Engineer: Let's start with the two chains. The target is a glutaredoxin from Acidobacteriota, possibly one domain of a longer protein: MQSSSHIGDNTPMELLVYSADWCRDCREAKRFLATHSIPYTEINIETTPGAADKVIAQTGKRGIPQFVLDGKWIQPYKPGQGFLHDEMSALFGVNANK
The binder is a nanobody, and this is the first working design: QVQLVESGGGLVQAGGSLRLSCAASGSTSKMDLMGWYRQAPGKQRDFLAVITSDEPPYYADSVKGRFTISRDNAKNTAYLQMNSLKVEDTAVYYCAANEDDYDIPMYWGQGTQVTVSS

The predicted pose of the binder on its target:
Amino acid sequence: MQSSSHIGDNTPMELLVYSADWCRDCREAKRFLATHSIPYTEINIETTPGAADKVIAQTGKRGIPQFVLDGKWIQPYKPGQGFLHDEMSALFGVNANK
Amino acid sequence: QVQLVESGGGLVQAGGSLRLSCAASGSTSKMDLMGWYRQAPGKQRDFLAVITSDEPPYYADSVKGRFTISRDNAKNTAYLQMNSLKVEDTAVYYCAANEDDYDIPMYWGQGTQVTVSS
């Protein structure tokens, strides 16, 4: 059996997703994660106090979704392009290993 | 520099309707995202509805089917039609907006009080 990605092989991967239900790129990001069985914790900026402020403080931007993978902030979309499917596939080691 | 001004709040009996307006002024850029929020005393701010220039409106489950957001781009104004009002809809209602394709609102209005009596 092929070894899984380098992320989380021996320790639990912690992935947070800052999102909102009305956000198209957020829906695409969550679909990507679900399709590849990548576990995550959603932090909805409309229901979690201070979450929107934390996005701004950590990224300097007002955009969602944002991934926080083992404490590292990663923007999984680009304005005008939407969710970065190929880049995220490479990051999580999915489809890119085939 | 951008000001959002809400209007249309007031006192209404349960089952009634109100229409809120939010006019944006003070910018040469048009607003892309416009949204409505509310906050009751002692509670956190609740998201209600959002509209952008290129997607259908989105609604929180608590108001879906009763509230309708719309916009008039020529007037740089958003509207919230509130029907079948309930006492729990009593709150200060806030308009929020951005000039760009960003998702987290940069501009907020001062709020308009809606009071629903039984």
């Amino acid at each position: 059996m092929q070894s899984s990605s380098h992320i989380g092989d021996n320790t639990p991967m912690e992935l947070l997703v800052y999102s909102a239900d009305w956000c198209r790129d957020c829906r695409e990001a969550k679909r990507f994660l679900a399709t590849h069985s990548i576990p995550y914790t959603e932090i909805n900026i409309e229901t979690t106090p201070g979450a929107a402020d934390k996005v701004i403080a950590q990224t300097g931007k007002r955009g969602i979704p944002q991934f926080v993978l083992d404490g590292k902030w990663i923007q999984p979309y680009k304005p005008g392009q939407g969710f970065l499917h190929d880049e995220m596939s490479a990051l999580f080691g999915v489809n890119a290993n085939k | 520099q951008v000001q959002l001004v809400e209007s249309g709040g007031g006192l209404v009996q349960a089952g009634g309707s109100l229409r809120l307006s939010c006019a944006a002024s003070g910018s040469t850029s048009k607003m892309d995202l416009m949204g409505w929020y509310r906050q009751a005393p002692g509670k956190q701010r609740d998201f209600l509805a959002v509209i952008t220039s290129d997607e259908p409106p989105y609604y929180a489950d608590s108001v879906k089917g009763r509230f309708t957001i719309s916009r008039d781009n020529a007037k740089n104004t958003a509207y919230l039609q509130m029907n079948s009002l309930k006492v729990e809809d009593t709150a200060v209602y806030y308009c929020a907006a951005n000039e760009d394709d960003y998702d987290i609102p940069m501009y907020w209005g001062q709020g308009t009080q809606v009071t629903v009596s039984s």
How are residues numbered, and where does the binder sit?

Analyst: Numbering runs sequentially along each chain as shown, not by an antibody scheme. Glutaredoxins are small redox proteins, and the site here combines loops with helix faces. On the target, Trp22 lies beside a charged stretch with Arg24 and Arg27. Ala52, Val55 and Ile56 form a greasy patch, and Arg62, Gly63 and Ile64 lie on a nearby loop. The binder reaches these with all three CDRs and some framework residues. Nobody has measured binding here: both the structures and the effects we discuss are computed by a structure prediction model.

Engineer: Take Tyr58 in CDR2, which lies against the target's Asp21 and Trp22. Any predicted binding benefit from Tyr58→Ser?

Analyst: None. The model treats it as a liability, so Tyr58 stays. Ser58 still meets the target's Trp22 but loses Asp21. A likely reason is size: serine offers far less surface than an aromatic ring.

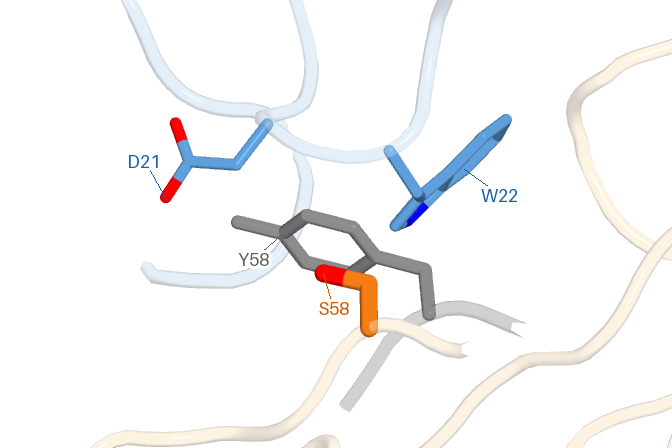
Close-up of Tyr58→Ser, with the old side chain gray, the new one orange and the target's Asp21 and Trp22 blue. Dashes in these pictures mark polar contacts in a single prediction; the text follows the consensus of the predictions, so the two can differ.

Engineer: Leu33 in CDR1 also rests against the target's Trp22. Up, down, or flat: predicted binding after Leu33→Ile?

Analyst: Flat. The working design keeps Leu33. Ile33 touches the same tryptophan, and the two side chains are alike in size and greasiness, which probably explains why so little changes.

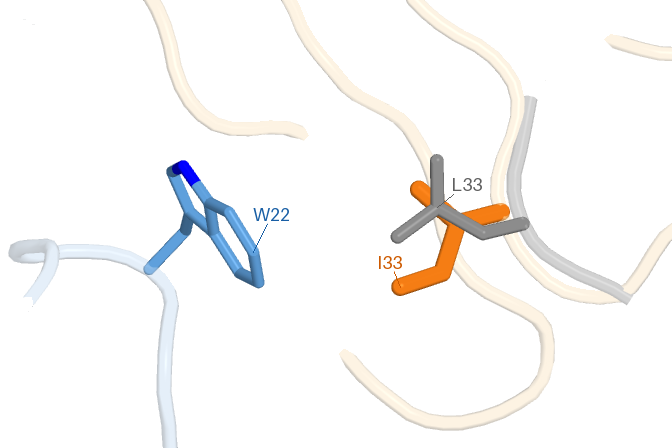
Close-up of Leu33→Ile beside the target's Trp22.

Engineer: Back to Tyr58 and its contacts with the target's Asp21 and Trp22. Real talk, is Tyr58→Pro bad news for predicted binding?

Analyst: Yes, predicted binding suffers, and the substitution is dropped. Pro58 keeps some contact with the target's Trp22 but none with Asp21. As with serine, the missing aromatic surface is the likely reason.

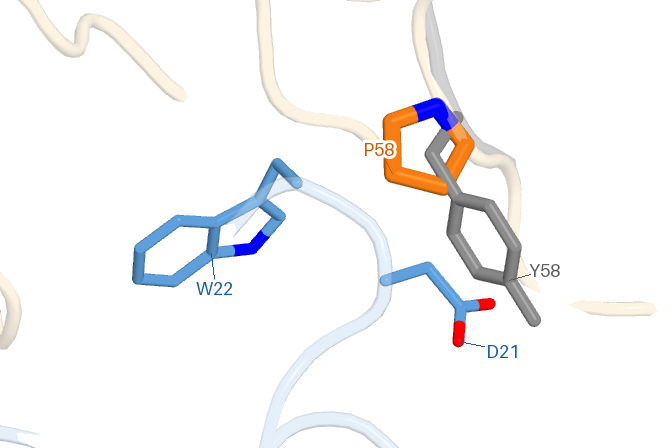
Close-up of Tyr58→Pro near the target's Asp21 and Trp22, with the old binder laid onto the new pose.

Engineer: In CDR3, Tyr102 lies against the target's Arg62. What's Tyr102→Ser likely to do to binding?

Analyst: Likely enhance it, according to the model. Ser102 joins the working design. It makes only slight contact with the target's Arg62, so the contacts don't explain the gain. At most, they suggest that the large ring isn't needed there.

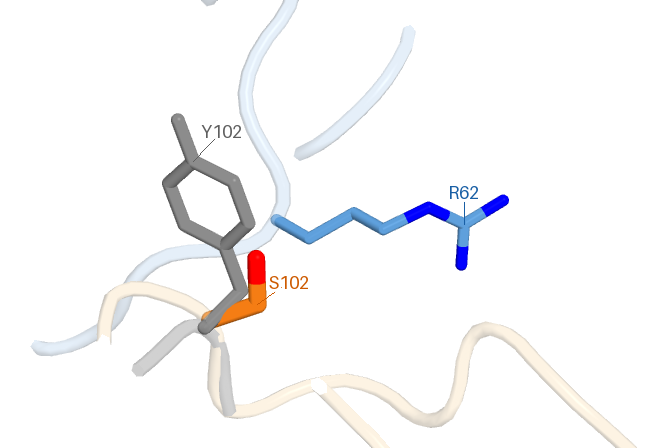
Close-up of Tyr102→Ser beside the target's Arg62.

Engineer: Now a pair, Glu55→Gly/Asp103→Glu. In CDR2, Glu55 forms salt bridges with the target's Arg24 and Arg27. In CDR3, Asp103 touches the target's Trp22, Gly63 and Ile64, and hydrogen-bonds to the backbones of Arg62 and Ile64. In the computational model, does the pair tighten or loosen the complex?

Analyst: Neither; predicted strength is about the same, and the working design is unchanged. Gly55 has no steady target contact, and Glu103 now lies against the target's Arg62. Elsewhere, the binder's Asp101 forms a salt bridge with the target's Arg24, and Tyr58 hydrogen-bonds to Arg27. Those new polar contacts may offset the lost charge at 55, but the pair can't be separated.

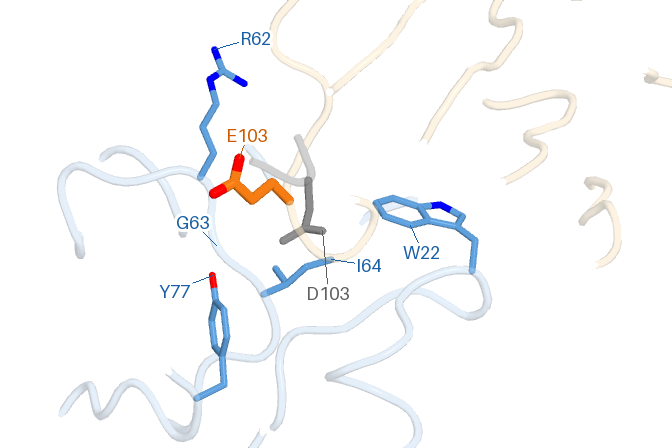
Close-up of Asp103→Glu, with the target's Trp22, Arg62, Gly63, Ile64 and Tyr77.

Engineer: Next is Tyr58→Leu/Ile104→Leu. Tyr58 still covers the target's Asp21 and Trp22. Ile104, in CDR3, sits among the target's Ile45, Ala52, Val55, Ile56 and Arg62, and pairs with Arg62 backbone to backbone. Any predicted binding benefit?

Analyst: None. It's a severe predicted liability, and neither substitution is kept. The model can't settle on how this variant sits on the target, so there are no reliable contacts to read. Leucine at 58 is greasy but not aromatic, which may contribute; the share due to position 104 is unknown.

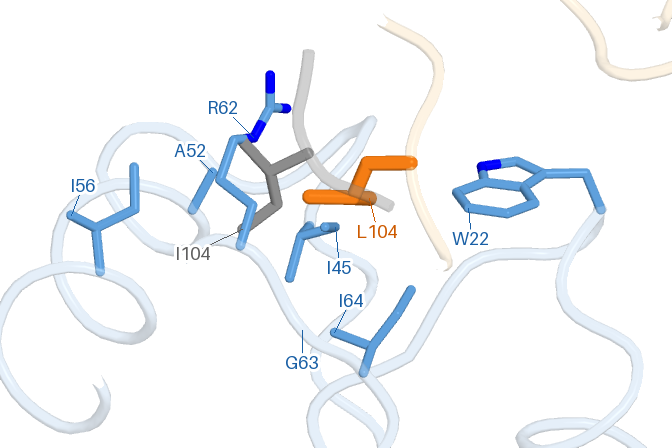
Close-up of Ile104→Leu, with the target's Trp22, Ile45, Ala52, Ile56, Arg62, Gly63 and Ile64.

Engineer: The same two positions, with the same starting contacts, but now Tyr58→Asn/Ile104→Val. Up, down, or flat for predicted binding?

Analyst: Down, and by a lot. The working design keeps Tyr58 and Ile104. Again the model finds no placement it trusts. Asparagine is smaller and more polar than tyrosine, and valine is slightly smaller than isoleucine, so lost greasy surface is a plausible cause. The variant doesn't show which change matters more.

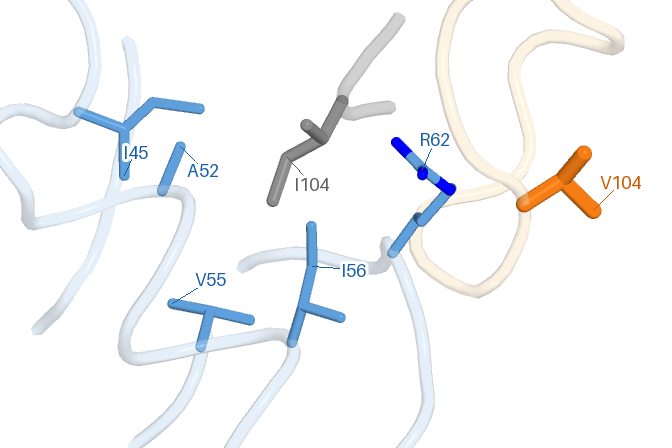
Close-up of Ile104→Val, laid onto the earlier design's pose, with the target's Ile45, Ala52, Val55, Ile56 and Arg62.

Engineer: Pro105 in CDR3 hydrogen-bonds through its own backbone to the target's Arg62. Real talk, is Pro105→Thr bad news for predicted binding?

Analyst: Yes, predicted binding suffers badly, so Pro105 stays. Thr105 has little contact with the target's Arg62, and the whole binder shifts. The binder's Gln44 leaves the target's Pro49, Phe47 trades Glu46 for Asp21, and Tyr58 trades Trp22 for Arg27. The shift fits the loss, but the contacts don't show why threonine causes it.

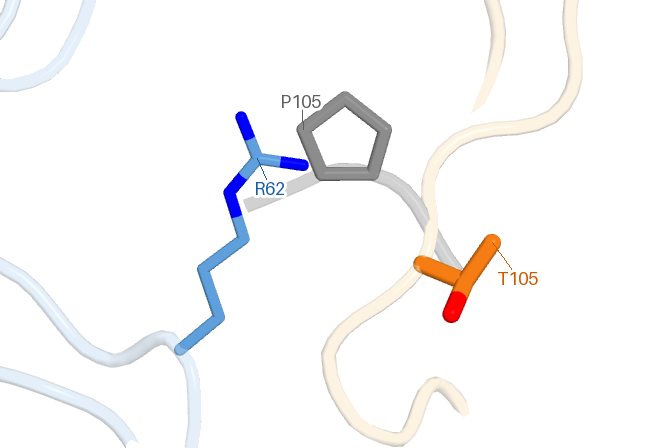
Close-up of Pro105→Thr near the target's Arg62.

Engineer: Three at once: Asp54→Ser/Tyr58→Asn/Asp103→Ser. Asp54, in CDR2, only grazes the target's Arg24. Tyr58 covers Asp21 and Trp22, and Asp103 has its contacts with Trp22 and the Arg62–Ile64 loop. What's this likely to do to binding?

Analyst: Likely diminish it, the model says, and all three are dropped. Ser54 still only grazes the target's Arg24, Asn58 has just a light touch on Asp21 and Trp22, and Ser103 lies against Arg62. The binder's Glu55 also loses its salt bridge with the target's Arg24, although Asp101 gains one there. Less aromatic surface and less negative charge are plausible reasons, with no way to divide the blame.

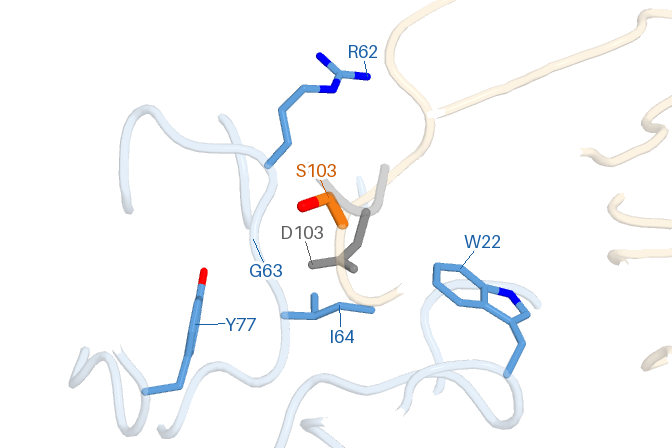
Close-up of Asp103→Ser, with the target's Trp22, Arg62, Gly63, Ile64 and Tyr77.

Engineer: Now larger side chains in CDR3: Ser102→Trp/Asp103→Phe. Ser102 barely reaches the target's Arg62, while Asp103 touches Trp22, Gly63 and Ile64 and bonds to the backbones of Arg62 and Ile64. In the computational model, does this tighten or loosen the complex?

Analyst: It loosens the modelled complex, and the working design stands. Trp102 does find the target's Trp22, Cys23 and Arg24, and Phe103 rests against Arg62 and Gly63. So new contacts alone don't secure a better prediction. One possible reason is that phenylalanine removes a negative charge close to the target's Arg62.

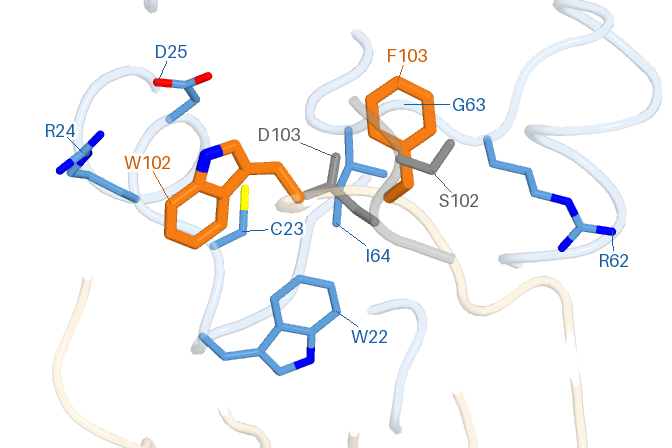
Close-up of Ser102→Trp/Asp103→Phe, with the target's Trp22, Cys23, Arg24, Asp25, Arg62, Gly63 and Ile64.

Engineer: What about Leu33→Ile/Asp54→Tyr? Leu33 lies on the target's Trp22, and Asp54 just grazes Arg24. Any predicted binding benefit?

Analyst: None; it's a large predicted liability, and both are left out. Ile33 still meets the target's Trp22, and Tyr54 now lies against Arg24. But the binder shifts, and its Glu55 loses the salt bridge with the target's Arg24. Ile33 alone was predicted neutral, so Tyr54 is the likelier problem, perhaps because it removes a negative charge near that arginine.

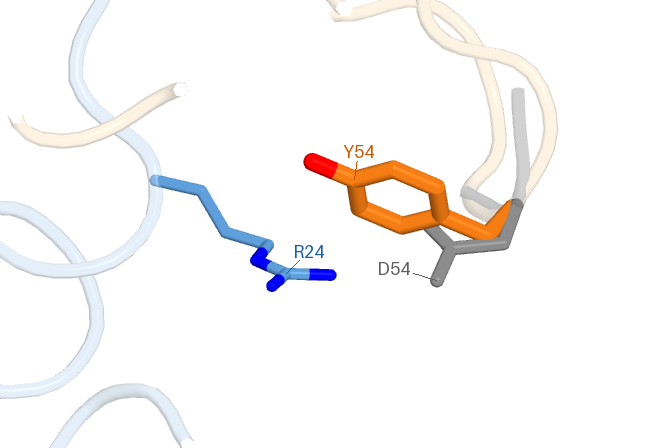
Close-up of Asp54→Tyr near the target's Arg24, with the old binder laid onto the new pose.

Engineer: Tyr58→Phe/Ile104→Tyr, then. Tyr58 covers the target's Asp21 and Trp22; Ile104 sits in the patch of Ile45, Ala52, Val55 and Ile56, beside Arg62. Up, down, or flat for predicted binding?

Analyst: Down, steeply. The working design doesn't change. The model has no reliable placement for this variant, so the contacts can't explain the drop. Phenylalanine keeps an aromatic ring at 58, while tyrosine at 104 is larger and more polar than isoleucine. That makes 104 a suspect, not a proven cause.

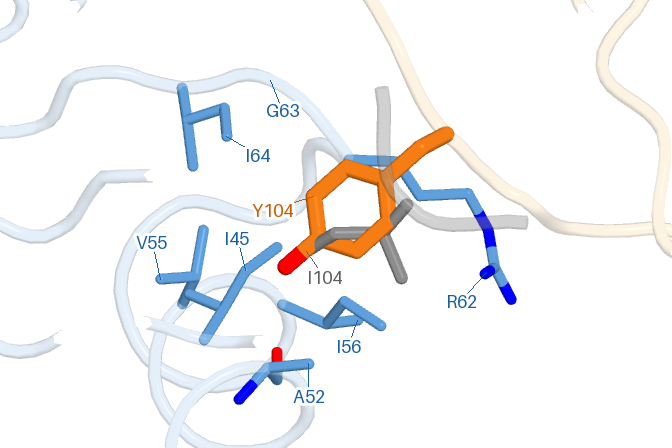
Close-up of Ile104→Tyr, laid onto the earlier design's pose, with the target's Ile45, Ala52, Val55, Ile56, Arg62, Gly63 and Ile64.

Engineer: Three neighbours in CDR3: Ser102→Arg/Asp103→Phe/Ile104→Thr. Ser102 grazes the target's Arg62, Asp103 holds the loop from Arg62 to Ile64, and Ile104 fills the greasy patch. Real talk, is this bad news for predicted binding?

Analyst: Yes, predicted binding suffers heavily, and none of the three is kept. Once more there's no dependable placement to inspect. Swapping an acid for a neutral ring and adding an arginine both make this stretch more positive near the target's Arg62, while threonine is more polar than isoleucine. Any of these could contribute.

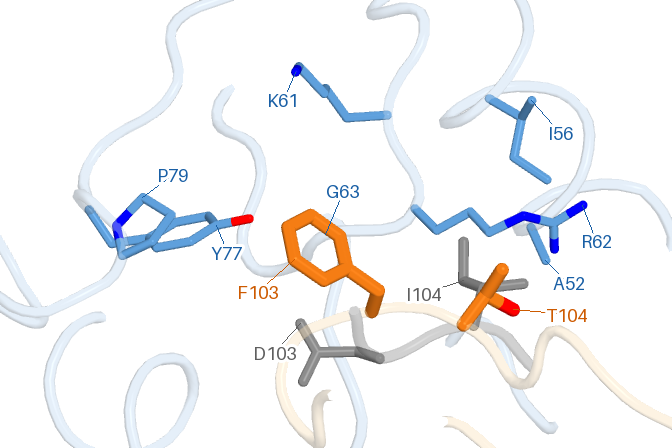
Close-up of Asp103→Phe/Ile104→Thr, laid onto the earlier design's pose, with the target's Ala52, Ile56, Lys61, Arg62, Gly63, Tyr77 and Pro79.

Engineer: Next, Tyr58→Phe/Met106→Gly. Tyr58 has its usual contacts with the target's Asp21 and Trp22, and Met106, late in CDR3, lies against Arg62. What's this likely to do to binding?

Analyst: Likely enhance it, by the model's estimate. Both substitutions enter the working design. Phe58 keeps the contacts with the target's Asp21 and Trp22, which suggests that the ring matters more than tyrosine's hydroxyl. Gly106 has little contact with Arg62, but the binder's Glu99 gains a salt bridge with that arginine. The pair shares the credit.

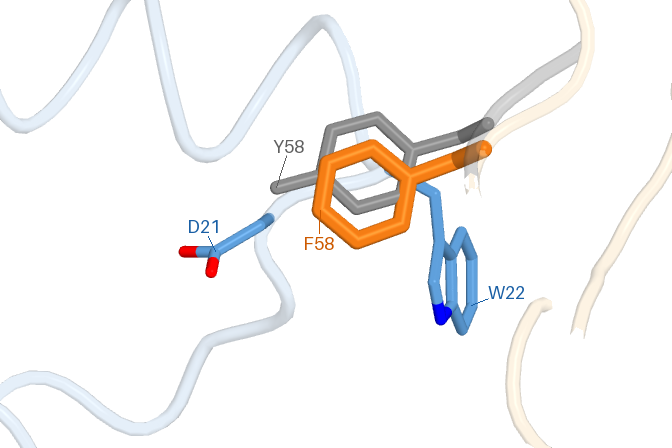
Close-up of Tyr58→Phe beside the target's Asp21 and Trp22.

Engineer: From that design, Asn98→Ser/Asp101→Ser/Asp103→Glu, all in CDR3. Asn98 and Asp101 have no steady target contact; Asp103 still touches Trp22, Gly63 and Ile64 and bonds to the backbones of Arg62 and Ile64. Does the model tighten or loosen the complex?

Analyst: It tightens the modelled complex, and all three are carried forward. Glu103 lies against the target's Arg62, and keeping a negative charge there is a plausible help. The binder's Ser102 now hydrogen-bonds to the target's Asp25, and Glu55 again rests on Arg24, though Glu99 loses its salt bridge with Arg62. No single substitution can claim the gain.

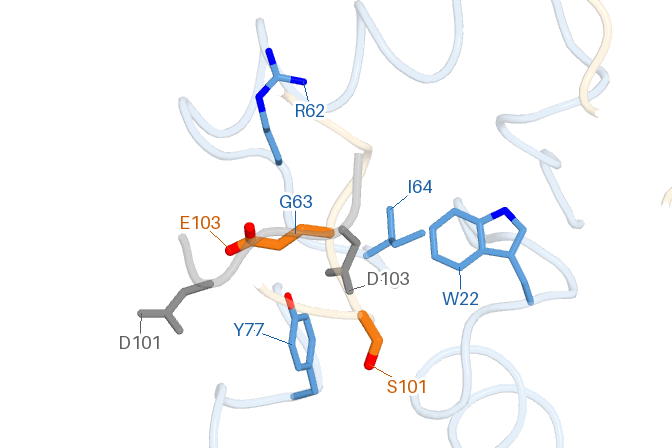
Close-up of Asp101→Ser/Asp103→Glu, with the target's Trp22, Arg62, Gly63, Ile64 and Tyr77.

Engineer: Now Glu55→Arg/Ile104→Tyr/Pro105→Met. Glu55 bridges to the target's Arg24 and Arg27. Ile104 meets Ala52, Val55, Arg62 and Ile64, and Pro105 touches Trp22 and bonds through its backbone to Arg62. Any predicted binding benefit?

Analyst: None. It's a major predicted liability, and the working design is untouched. Tyr104 reaches more of the greasy patch, and the binder's Glu99 and Glu103 form salt bridges with the target's Arg62. Against that, Met105 has little contact, and Arg55 puts a positive charge beside the target's Arg24. That repulsion is a likely contributor, though not an isolated one.

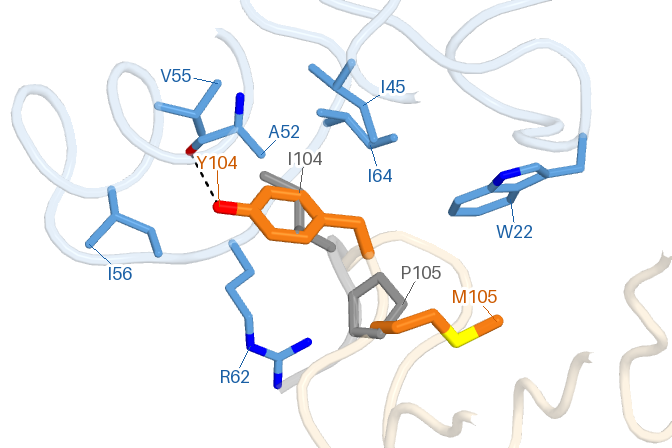
Close-up of Ile104→Tyr/Pro105→Met, with the target's Trp22, Ile45, Ala52, Val55, Ile56, Arg62 and Ile64.

Engineer: And Asp100→Gly/Ser102→Thr/Ile104→Phe? Asp100 grazes the target's Pro79, Ser102 bonds to Asp25 and Tyr77 and pairs with Ile64, and Ile104 sits on the greasy patch. Up, down, or flat for predicted binding?

Analyst: Flat, so the working design stays put. Phe104 spreads over more of the target, including Trp22, Ile45 and Ile56. Thr102 keeps Asp25 but loses Tyr77, and Gly100 has no steady contact. The binder's Glu55 also loses its salt bridge with the target's Arg24. Gains and losses may cancel, but the contacts don't prove it.

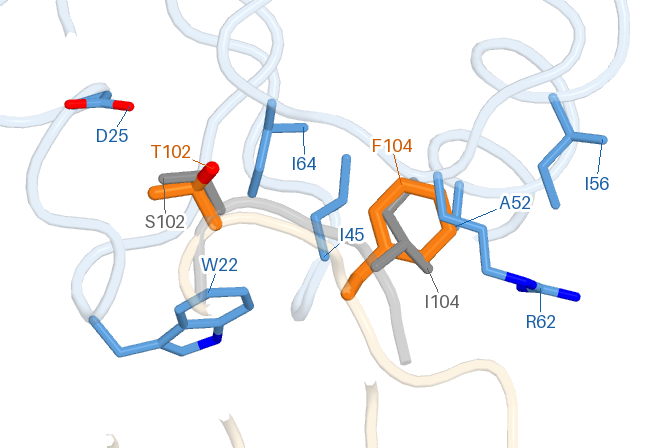
Close-up of Ser102→Thr/Ile104→Phe, with the target's Trp22, Asp25, Ile45, Ala52, Ile56, Arg62 and Ile64.

Engineer: So which design finishes on top?

Analyst: The one carrying Tyr58→Phe, Asn98→Ser, Asp101→Ser, Tyr102→Ser, Asp103→Glu and Met106→Gly. It is predicted to bind far better than the starting design, with a confidently modelled interface. Its sequence is: QVQLVESGGGLVQAGGSLRLSCAASGSTSKMDLMGWYRQAPGKQRDFLAVITSDEPPFYADSVKGRFTISRDNAKNTAYLQMNSLKVEDTAVYYCAASEDSSEIPGYWGQGTQVTVSS

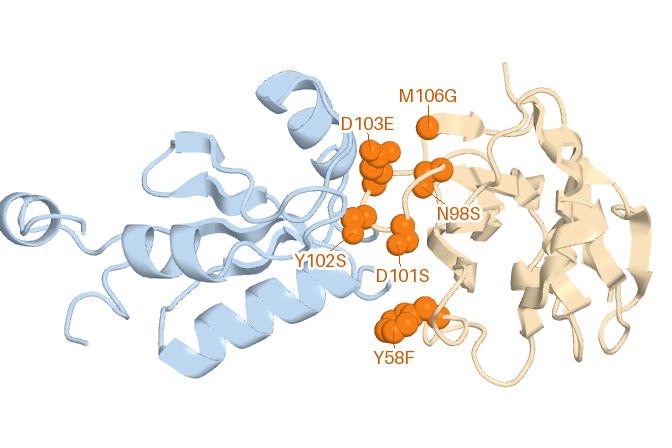
The whole final complex, with the target pale blue, the binder pale orange and the side chains that differ from the start shown as orange spheres.

Engineer: What does this target want from a binder?

Analyst: The predictions favor an aromatic side chain at binder position 58, against the target's Trp22 and Asp21. Serine and proline were each predicted worse on their own, while phenylalanine did well alongside Met106→Gly. Position 33 accepts leucine or isoleucine.

Engineer: And the charged part?

Analyst: Negative charge suits the neighbourhood of the target's arginines. In the final model, Asp54 and Glu55 face Arg24, and Glu103 lies against Arg62. Avoid arginine at 55 and be wary of losing the acid at 54 or 103, though those warnings come from combined substitutions. Glycine at 55 was neutral when paired with Asp103→Glu, so that acid isn't strictly essential.

Engineer: What about the rest of CDR3?

Analyst: Keep Ile104 on the greasy patch. Leucine, valine, threonine and tyrosine there all appeared in variants predicted far worse, always with other changes; phenylalanine appeared in a neutral one. Keep Pro105, since threonine alone was predicted to be very damaging. Small side chains look suitable at 102, where serine alone helped the prediction, and glycine is acceptable at 106. Above all, don't judge a substitution by added contacts alone: several variants here gained them without any predicted benefit.